# Shaping an antibody against an archaeal cysteine methyltransferase

The target is a cysteine methyltransferase from Archaea, possibly a single domain of it. Its site spans helices and loops, where lysines and glutamates surround a proline and several aromatic rings.

Target sequence: MSANKKQKVKEKVYFFLKKIPKGKVTTYKAIANACNISPRQVGKILSENPYYNVPCHRVVRSDGNVGGFTWEEKQNQKKKITLLKKEGVNIKGKKILNFKQVFLYP

The binder is an antibody Fv that starts as: VH: QVQLQESGAEVMKPGASVKISCKATGYTFTDHLMEWVKQRPGHGLEWIGEIQPEFGETYYNEKFKGKATFTADTSSNTAYMQLSSLTSEDSAVYYCARKHGGLDYWGQGTTLTVSS VL: DIELTQSPATLSVTPGDSVSLSCRASQSVSQRLHWYQQKSHESPRLLIKYVSTLESGIPSRFSGSGSGTDFTLSINSVETEDFGMYFCQQSKKDPRTFGGGTKLEIK

Co-folded model of the target and the binder:
């Protein structure tokens, strides 16, 4: 994939993610399908995100597990859980309790 | 407006310990990592490490493990760095800096002089 | 550790000149490279984060470019307030490291 193509895919991922509002989540799979890439590629793109107005913490696993999170260049699932709870997402342990109610397709 | 206010200059004897404070105002203290940086003439800038104030998690440059200890007090919005077993090599200016991608706000610096 | 090598060590210019400052990393830092300015007796100031994102309040005459291992800070039409030290920093890998600096001075 050329450098220009890679950049276009990253921008598409960020574009869809910017649409997910406070208190809602989407999944790696849903973003991957919307961007015609793999969920693993979505995860890599999100871990490299330099923009604070792109809410990477709102992307979770399809089974409702919050998943991993890169915050300030370090893995920090605790920060992801804190951010989601502040936005009104009900979480117990690592799992979203009201997942179907807060899930949005991009 | 974001401000990081460090404690004042220190003159210490070898073998002593010192605790430098960094009081944060103008932002939510627990939303950002706080980093510590050493600057000596001729040695440039050295990253000492960082603390996540929300959870108290710390990460150290291996070079400074055993030398520096970070803490944070979220009730007073203050980060601390303790330097132990001081030597002349510890004489430097020490900065705290807030992480927001890069280090977007810096304290004014604390000058530490270690001399007999 | 990732070593950052800045060149030149000193750059003497006349106000109005345009300049480029180089930062080379010993291994790829991807886009995790930042630029700081430090004037005499002052704390460093963040100019640019993530290679090319200009920090709020920084004049548009500053710009950054590069990727991987080779990075450039450009100053279009240097002003007298721009003289001082410039440092690059990588945040890709711990320990985070700084370059040795480039001194921008009046000719």
């Amino acid at each position: 994939m050329s450098a220009n193509k890679k950049q276009k895919v990253k921008e598409k991922v960020y574009f869809f993610l910017k649409k997910i509002p406070k208190g809602k989540v989407t999944t790696y799979k849903a973003i991957a399908n919307a961007c015609n890439i793999s969920p693993r590629q979505v995860g890599k793109i999100l871990s490299e995100n330099p923009y604070y107005n792109v809410p990477c913490h709102r992307v979770v696993r399809s089974d409702g597990n919050v998943g991993g999170f890169t915050w300030e260049e370090k893995q920090n699932q605790k920060k992801k859980i804190t951010l989601l709870k502040k936005e009104g997402v009900n979480i117990k342990g690592k799992k979203i309790l009201n997942f179907k109610q807060v899930f949005l397709y991009p | 407006q974001v401000q990081l206010q460090e404690s004042g200059a220190e003159v210490m004897k070898p073998g002593a310990s010192v605790k430098i404070s960094c009081k944060a105002t103008g932002y939510t203290f627990t939303d950002h990592l706080m980093e510590w940086v050493k600057q000596r003439p001729g040695h440039g800038l050295e990253w000492i490490g960082e603390i996540q104030p929300e959870f108290g998690e710390t990460y150290y440059n291996e070079k400074f493990k055993g030398k520096a200890t970070f803490t944070a007090d979220t009730s007073s919005n203050t980060a601390y760095m303790q330097l132990s077993s001081l030597t002349s090599e510890d004489s430097a200016v020490y900065y705290c800096a807030r992480k927001h991608g890069g280090l977007d706000y810096w304290g004014q610096g604390t000058t530490l002089t270690v001399s007999s | 550790d990732i070593e950052l090598t800045q060149s030149p060590a000193t750059l003497s210019v006349t106000p109005g000149d345009s300049v480029s400052l180089s930062c080379r990393a010993s291994q790829s830092v991807s886009q995790r490279l930042h630029w700081y300015q430090q004037k005499s007796h002052e704390s460093p100031r963040l100019l640019i984060k993530y290679v090319s994102t200009l920090e709020s309040g920084i004049p548009s005459r500053f710009s950054g470019s590069g990727s991987g291992t080779d990075f450039t800070l450009s100053i279009n039409s240097v002003e007298t307030e721009d003289f001082g030290m410039y440092f690059c920093q990588q945040s890709k890998k711990d320990p985070r490291t700084f370059g040795g600096g480039t001194k921008l001075e009046i000719k």

Binder residues carry H: (heavy chain) or L: (light chain), and target residues have no prefix. Numbering runs sequentially along each chain. All structures and outcomes here are computed predictions, untested by experiment. Each candidate is made from and compared with the best design so far, and its substitutions carry forward only if it is favored.

## 1. What do H:Gly101→Leu, L:Arg32→Thr and L:Ser91→Trp do together?

In CDR-H3, the H:Gly101 backbone hydrogen-bonds to Tyr52 and Glu72. L:Arg32 in CDR-L1 forms a salt bridge with Glu73 and hydrogen-bonds to the Ser47 and Glu48 backbone, while L:Ser91 in CDR-L3 grazes Glu73.

The calculation strongly disfavors this candidate and finds no reliable pose. Lost charge pairing and crowding are both plausible causes.

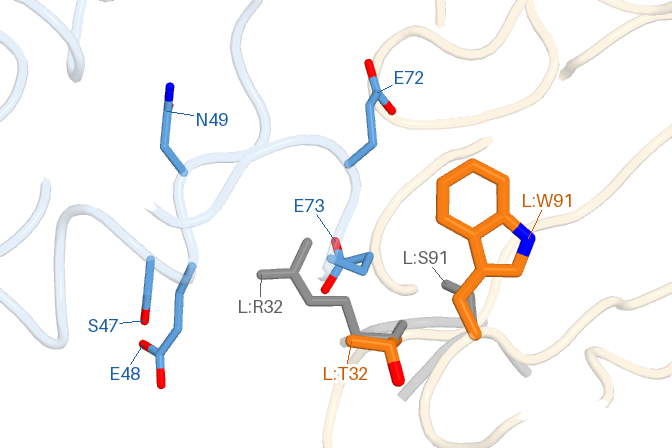
L:Arg32→Thr and L:Ser91→Trp appear near Ser47, Glu48 and Glu73, with old side chains gray, new ones orange and target residues blue. Each close-up shows one of several predicted models, with close polar atoms joined by dashes; the text follows the consensus of the predictions, so the two can differ.

## 2. How does CDR-H3 respond to H:His100→Phe and H:Gly101→His?

H:His100 rests against Tyr52, and the H:Gly101 backbone bonds to Tyr52 and Glu72.

The pair is predicted to weaken binding. Its placement is uncertain, but a side chain at H:101 may obstruct the backbone's close approach.

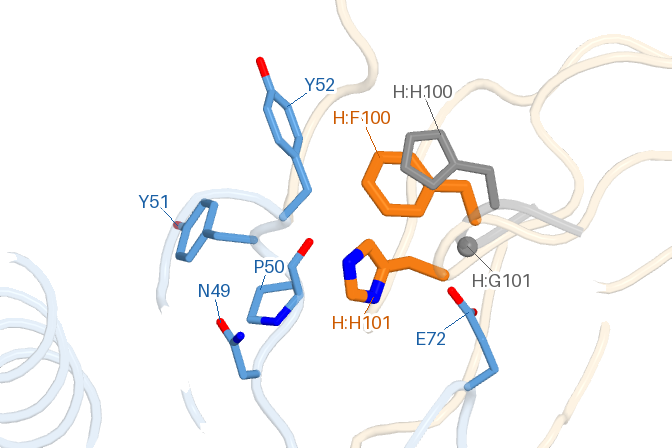
H:His100→Phe and H:Gly101→His are shown with Tyr52 and Glu72.

## 3. What follows from H:Gln52→Asp and L:Arg96→Tyr?

H:Gln52 in CDR-H2 lies against Trp71 and hydrogen-bonds to Asn76. L:Arg96 in CDR-L3 sits near Lys74, another positive charge.

This candidate is disfavored. H:Asp52 keeps the Asn76 bond and pairs with Lys79 but leaves Trp71. L:Tyr96 hydrogen-bonds to Lys74, and H:Lys99 loses its Glu72 salt bridge. The lost tryptophan packing may outweigh the gains.

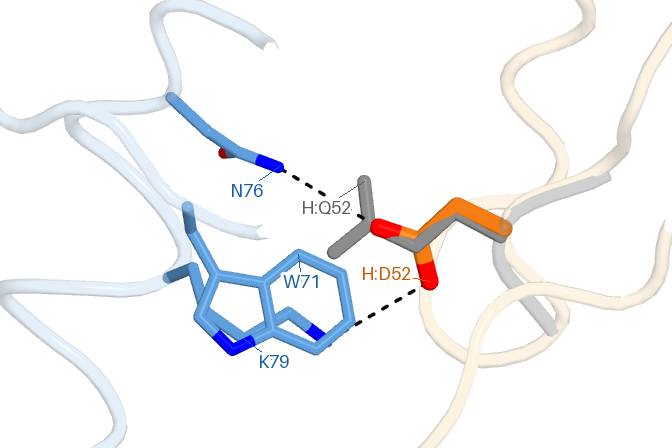
H:Gln52→Asp is shown with Trp71, Asn76 and Lys79.

## 4. How do H:Glu54→Thr and H:Lys99→His fare?

Both original residues make salt bridges: H:Glu54 in CDR-H2 with Lys79, and H:Lys99 in CDR-H3 with Glu72 and Glu73.

Binding is predicted to weaken greatly, and no dependable pose emerges. Largely neutral replacements probably sacrifice charge pairing in both loops.

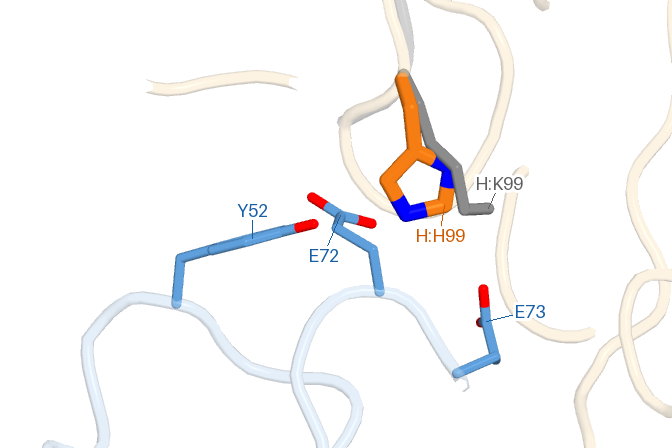
H:Lys99→His is overlaid on the earlier pose beside Glu72 and Glu73.

## 5. What if H:Glu54→Thr comes with H:Phe55→Leu?

In CDR-H2, H:Glu54 pairs with Lys79 while H:Phe55 leans on Lys78.

The calculation heavily disfavors the combination. The complex cannot be placed reliably, perhaps because this helix loses both an acidic partner and a flat packing surface.

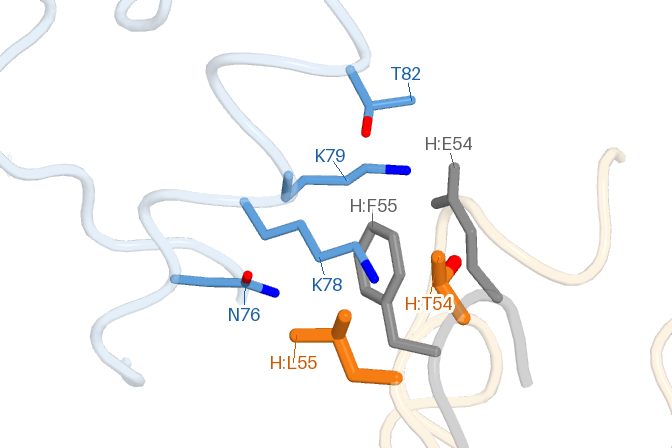
H:Glu54→Thr and H:Phe55→Leu appear with Lys78 and Lys79.

## 6. What is the effect of H:Tyr59→Val and L:Arg96→Asn?

H:Tyr59 in CDR-H2 lies against Lys74, whose charge is close to that of L:Arg96.

Much weaker binding is predicted, with no trustworthy pose. Valine may be too short to support the lysine, whatever relief comes from removing the arginine.

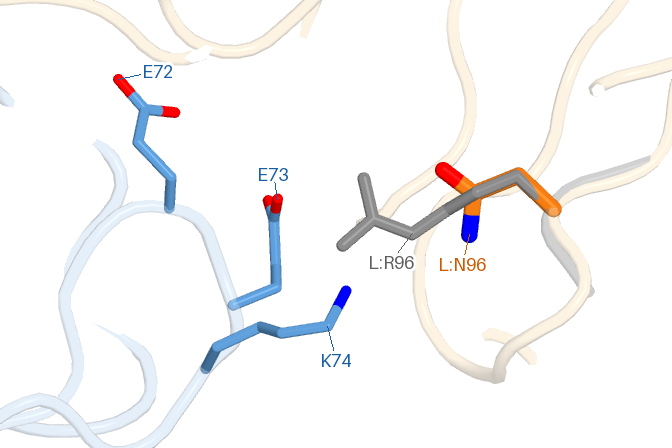
L:Arg96→Asn is overlaid on the earlier pose near Glu72, Glu73 and Lys74.

## 7. How does CDR-H2 take H:Gln52→His and H:Phe55→Gln?

H:Gln52 contacts Trp71 and Asn76, and H:Phe55 covers Lys78.

This candidate is strongly disfavored, and its geometry is unresolved. Histidine may misplace the hydrogen bond, while glutamine offers less nonpolar surface than phenylalanine.

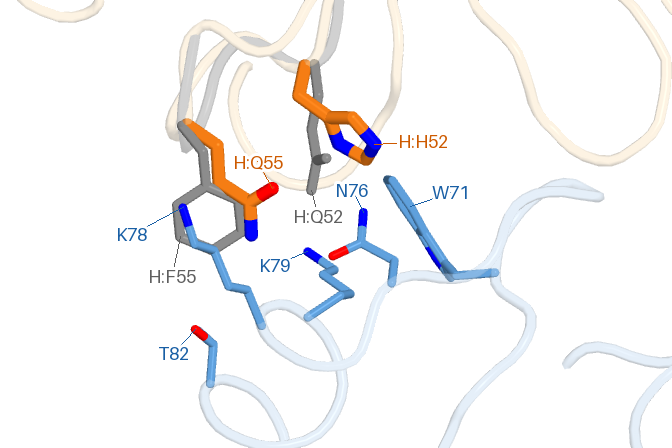
H:Gln52→His and H:Phe55→Gln are overlaid on the earlier pose with Trp71, Asn76 and Lys78.

## 8. What happens with H:His100→Trp and L:Asp94→Asn?

H:His100 touches Tyr52, and L:Asp94 in CDR-L3 forms a salt bridge with Lys74.

The substitutions are predicted to weaken binding sharply. Without a credible pose, the larger ring and the missing negative charge both remain suspects.

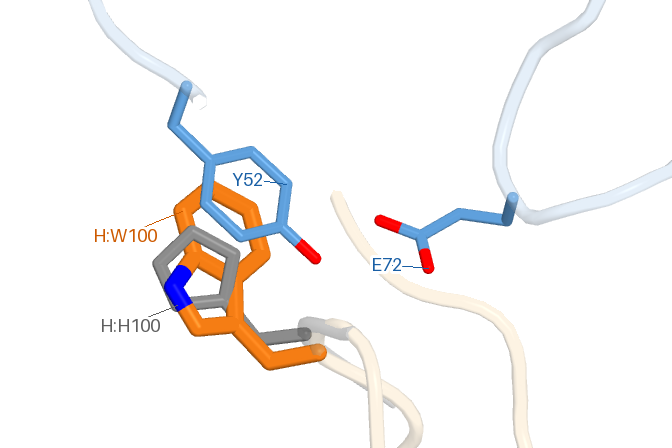
H:His100→Trp is shown with Tyr52 and Glu72.

## 9. Where do H:Phe55→Tyr, L:Arg32→Leu and L:Tyr50→Asn lead?

H:Phe55 meets Lys78, and L:Arg32 engages Ser47, Glu48 and Glu73. L:Tyr50 in CDR-L2 rests on Pro50 and hydrogen-bonds to Glu73.

The calculation disfavors the trio by a wide margin and settles on no clear arrangement. Leucine cannot reproduce arginine's polar contacts, though any of the three changes could contribute.

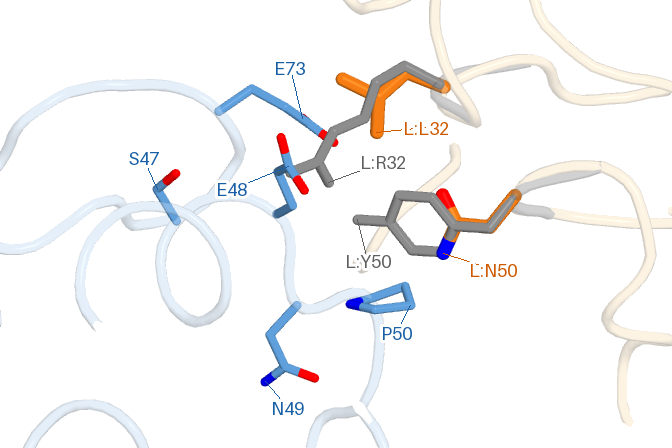
L:Arg32→Leu and L:Tyr50→Asn are overlaid on the earlier pose near Glu48, Pro50 and Glu73.

## 10. What comes of H:Glu57→Asp, L:Val51→Ala and L:Thr53→Gln?

H:Glu57 in CDR-H2 pairs with Lys78. Neither L:Val51 nor L:Thr53, both in CDR-L2, contacts the target consistently.

This candidate is predicted to strengthen binding, and all three substitutions carry forward. H:Asp57 keeps the salt bridge, L:Ala51 stays out of steady contact, and L:Gln53 hydrogen-bonds to the Pro50 backbone and lies against Tyr51. H:Lys99 loses its Glu72 bridge. Glutamine's longer reach may help, but its effect is not isolated.

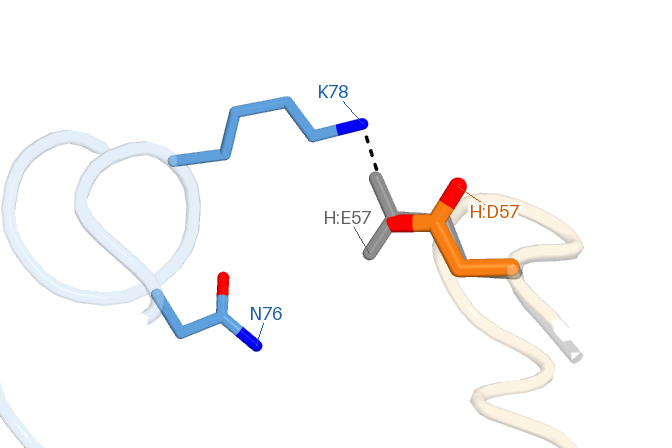
H:Glu57→Asp appears with Asn76 and Lys78.

## 11. How do L:Tyr50→Lys and L:Arg96→Tyr work out?

L:Tyr50 contacts Pro50 and Glu73, while L:Arg96 faces the like-charged Lys74.

A large loss in binding is predicted. L:Tyr96 hydrogen-bonds to Lys74, but L:Lys50 only skims Asn49, Pro50 and Glu73. The bridge from H:Asp31 to Lys86 disappears, as does the packing of L:Gln53 against Tyr51. Flexible lysine is probably a poor substitute for a ring against proline.

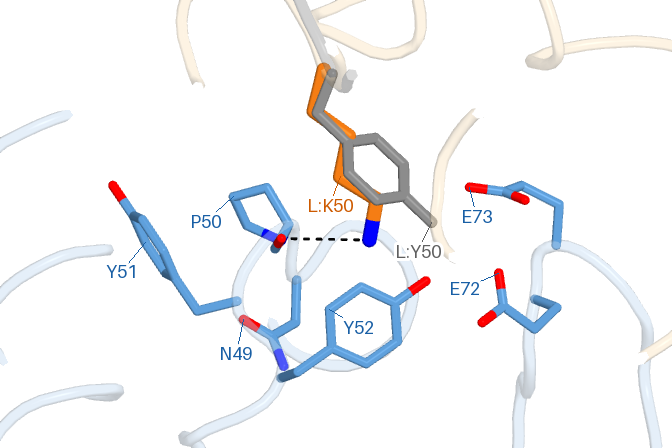
L:Tyr50→Lys is shown with Asn49, Pro50 and Glu73.

## 12. What do H:Leu33→Phe and L:Ser30→Lys change?

H:Leu33 in CDR-H1 nestles against Trp71 and Glu72. L:Ser30 in CDR-L1 has no lasting target contact.

The calculation favors this pair, and both join the best design so far. H:Phe33 extends the packing to Lys74, and L:Lys30 forms a salt bridge with Glu48 despite nearby Lys44. H:Lys99 trades its Glu73 bridge for a hydrogen bond to the Glu72 backbone, and L:Ser91 loses a hydrogen bond to Glu73. Broader packing, the new charge pair or both may explain the gain.

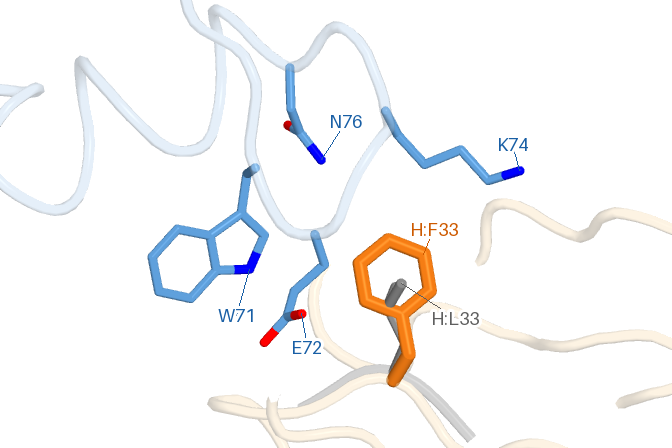
H:Leu33→Phe appears with Trp71, Glu72 and Lys74.

## 13. What results from H:Gln52→Ile and L:Gln31→Ile?

H:Gln52 hydrogen-bonds to Asn76, and L:Gln31 in CDR-L1 just brushes Pro50.

Binding is predicted to weaken. L:Ile31 settles against Pro50, but H:Ile52 makes only glancing contact with Trp71 and Asn76. L:Gln53 loses its Pro50 backbone bond, H:Lys99 swaps its Glu72 backbone bond for the Glu73 bridge, and L:Arg96 bonds to that backbone instead. Losing the amide at H:52 is a plausible cost.

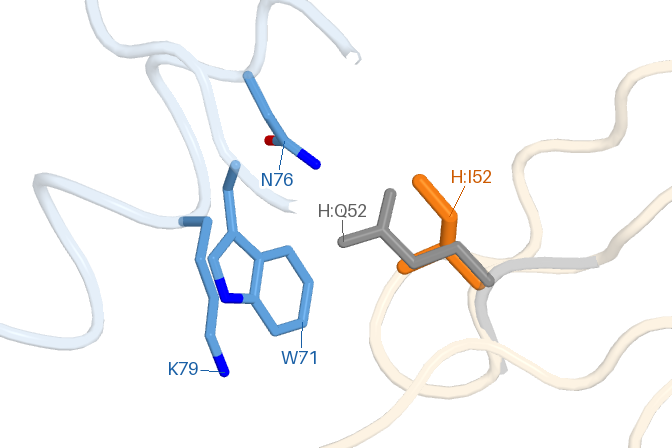
H:Gln52→Ile is shown with Trp71, Asn76 and Lys79.

## 14. What if L:Gln31→Ile accompanies L:Arg96→Tyr?

L:Gln31 scarcely reaches Pro50, and L:Arg96 holds its positive charge near Lys74.

This candidate is favored, and both substitutions are kept. L:Ile31 fits against Pro50, while L:Tyr96 replaces a likely repulsion with a hydrogen bond to Lys74. Each also appears in disfavored candidates, which suggests that the accompanying substitutions at H:52 or L:50 drive those losses. Neither is tested alone.

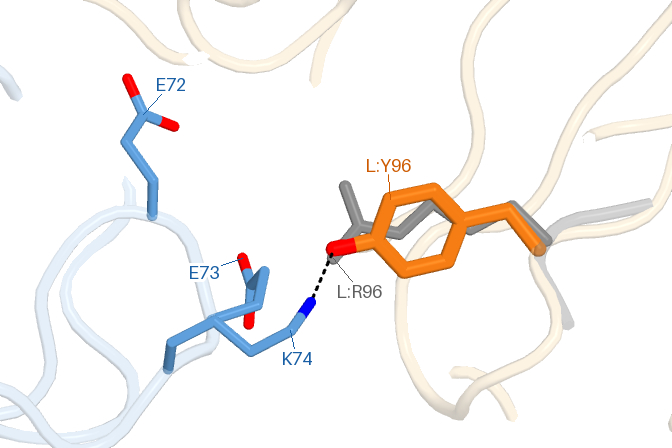
L:Arg96→Tyr appears with Glu72, Glu73 and Lys74.

## 15. How do H:Phe55→Thr and L:Ser91→Thr compare?

H:Phe55 now lies across Lys78 and Lys79, and L:Ser91 lightly touches Glu73.

The pair is predicted to weaken binding. H:Thr55 makes no sustained contact, while L:Thr91 remains peripheral. L:Tyr50 gains a hydrogen bond to Glu73, but the bridges from H:Asp31 to Lys79 and H:Asp57 to Lys78 vanish. The phenyl ring may hold both lysines in place for their acidic partners.

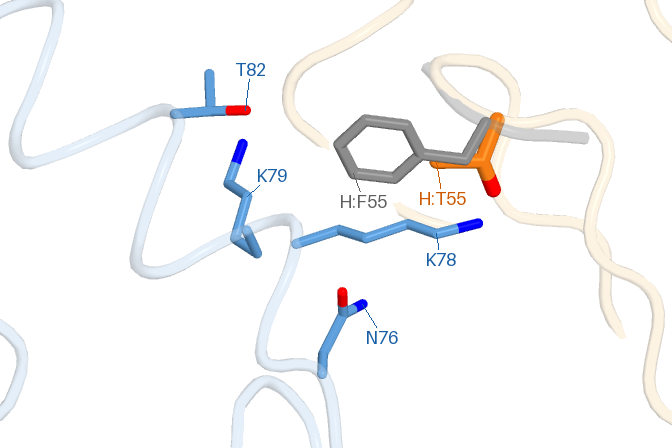
H:Phe55→Thr is shown with Lys78, Lys79 and Thr82.

## 16. What do L:Arg32→Gln and L:Tyr50→Ser bring?

L:Arg32 bonds to the Glu48 backbone and pairs with Glu73, packing against both residues. L:Tyr50 covers Pro50.

The calculation strongly disfavors this candidate and leaves its pose in doubt. The smaller, neutral side chains probably give up charge pairing and packing together.

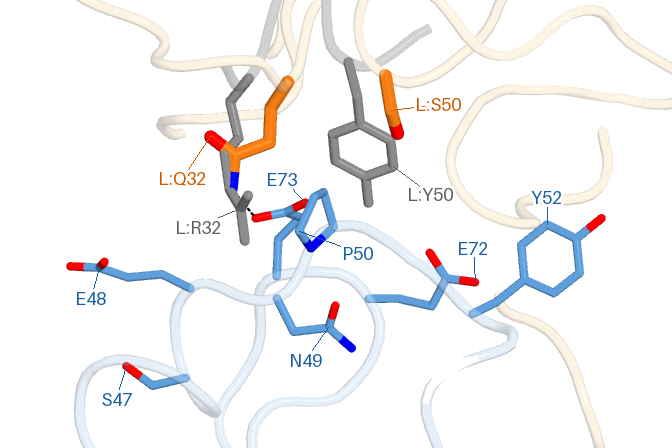
L:Arg32→Gln and L:Tyr50→Ser appear with Glu48, Pro50 and Glu73.

## The resulting design

Candidate 14 is the best overall, strongly favored over the start and with a confidently predicted interface. It carries H:Leu33→Phe, H:Glu57→Asp, L:Ser30→Lys, L:Gln31→Ile, L:Val51→Ala, L:Thr53→Gln and L:Arg96→Tyr.

Final sequence: VH: QVQLQESGAEVMKPGASVKISCKATGYTFTDHFMEWVKQRPGHGLEWIGEIQPEFGDTYYNEKFKGKATFTADTSSNTAYMQLSSLTSEDSAVYYCARKHGGLDYWGQGTTLTVSS VL: DIELTQSPATLSVTPGDSVSLSCRASQSVKIRLHWYQQKSHESPRLLIKYASQLESGIPSRFSGSGSGTDFTLSINSVETEDFGMYFCQQSKKDPYTFGGGTKLEIK

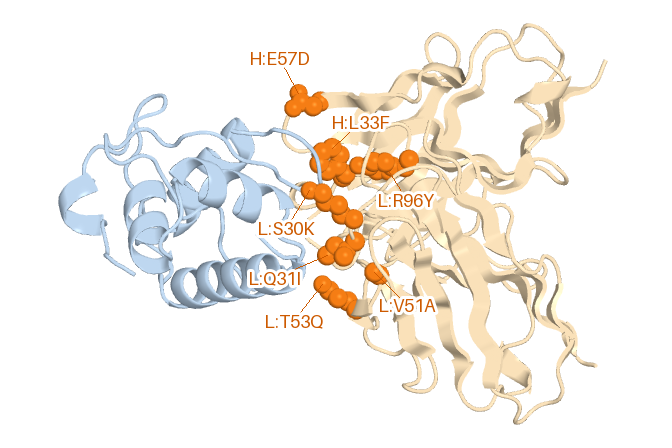
The final complex shows the target in pale blue, the binder in pale orange and side chains that differ from the start as orange spheres.

## What this target wants from a binder

The predictions favor meeting the target's lysines with both acids and rings, which suit their charged tips and nonpolar stems respectively. Lys74 pairs with H:Glu50 and L:Asp94, lies against H:Phe33 and H:Tyr59, and hydrogen-bonds to L:Tyr96. Along the helix bearing Lys78, Lys79 and Lys86, the acids are H:Asp31, H:Glu54 and H:Asp57, and the ring is H:Phe55.

The target's glutamates call for positive partners: L:Arg32 at Glu73, L:Lys30 at Glu48 and H:Lys99 against Glu72. Around Pro50, favored designs combine packing from L:Ile31 and L:Tyr50 with the long amide of L:Gln53. They also retain H:Gln52 beside Trp71 and Asn76, and H:His100 and H:Gly101 beside Tyr52.

The predictions argue against neutralizing L:Arg32, H:Glu54, H:Lys99 or L:Asp94, removing the rings at L:50, H:55 or H:59, replacing H:Gln52, or enlarging H:100 or H:101. Because every candidate combines substitutions, these preferences for individual positions remain inferences.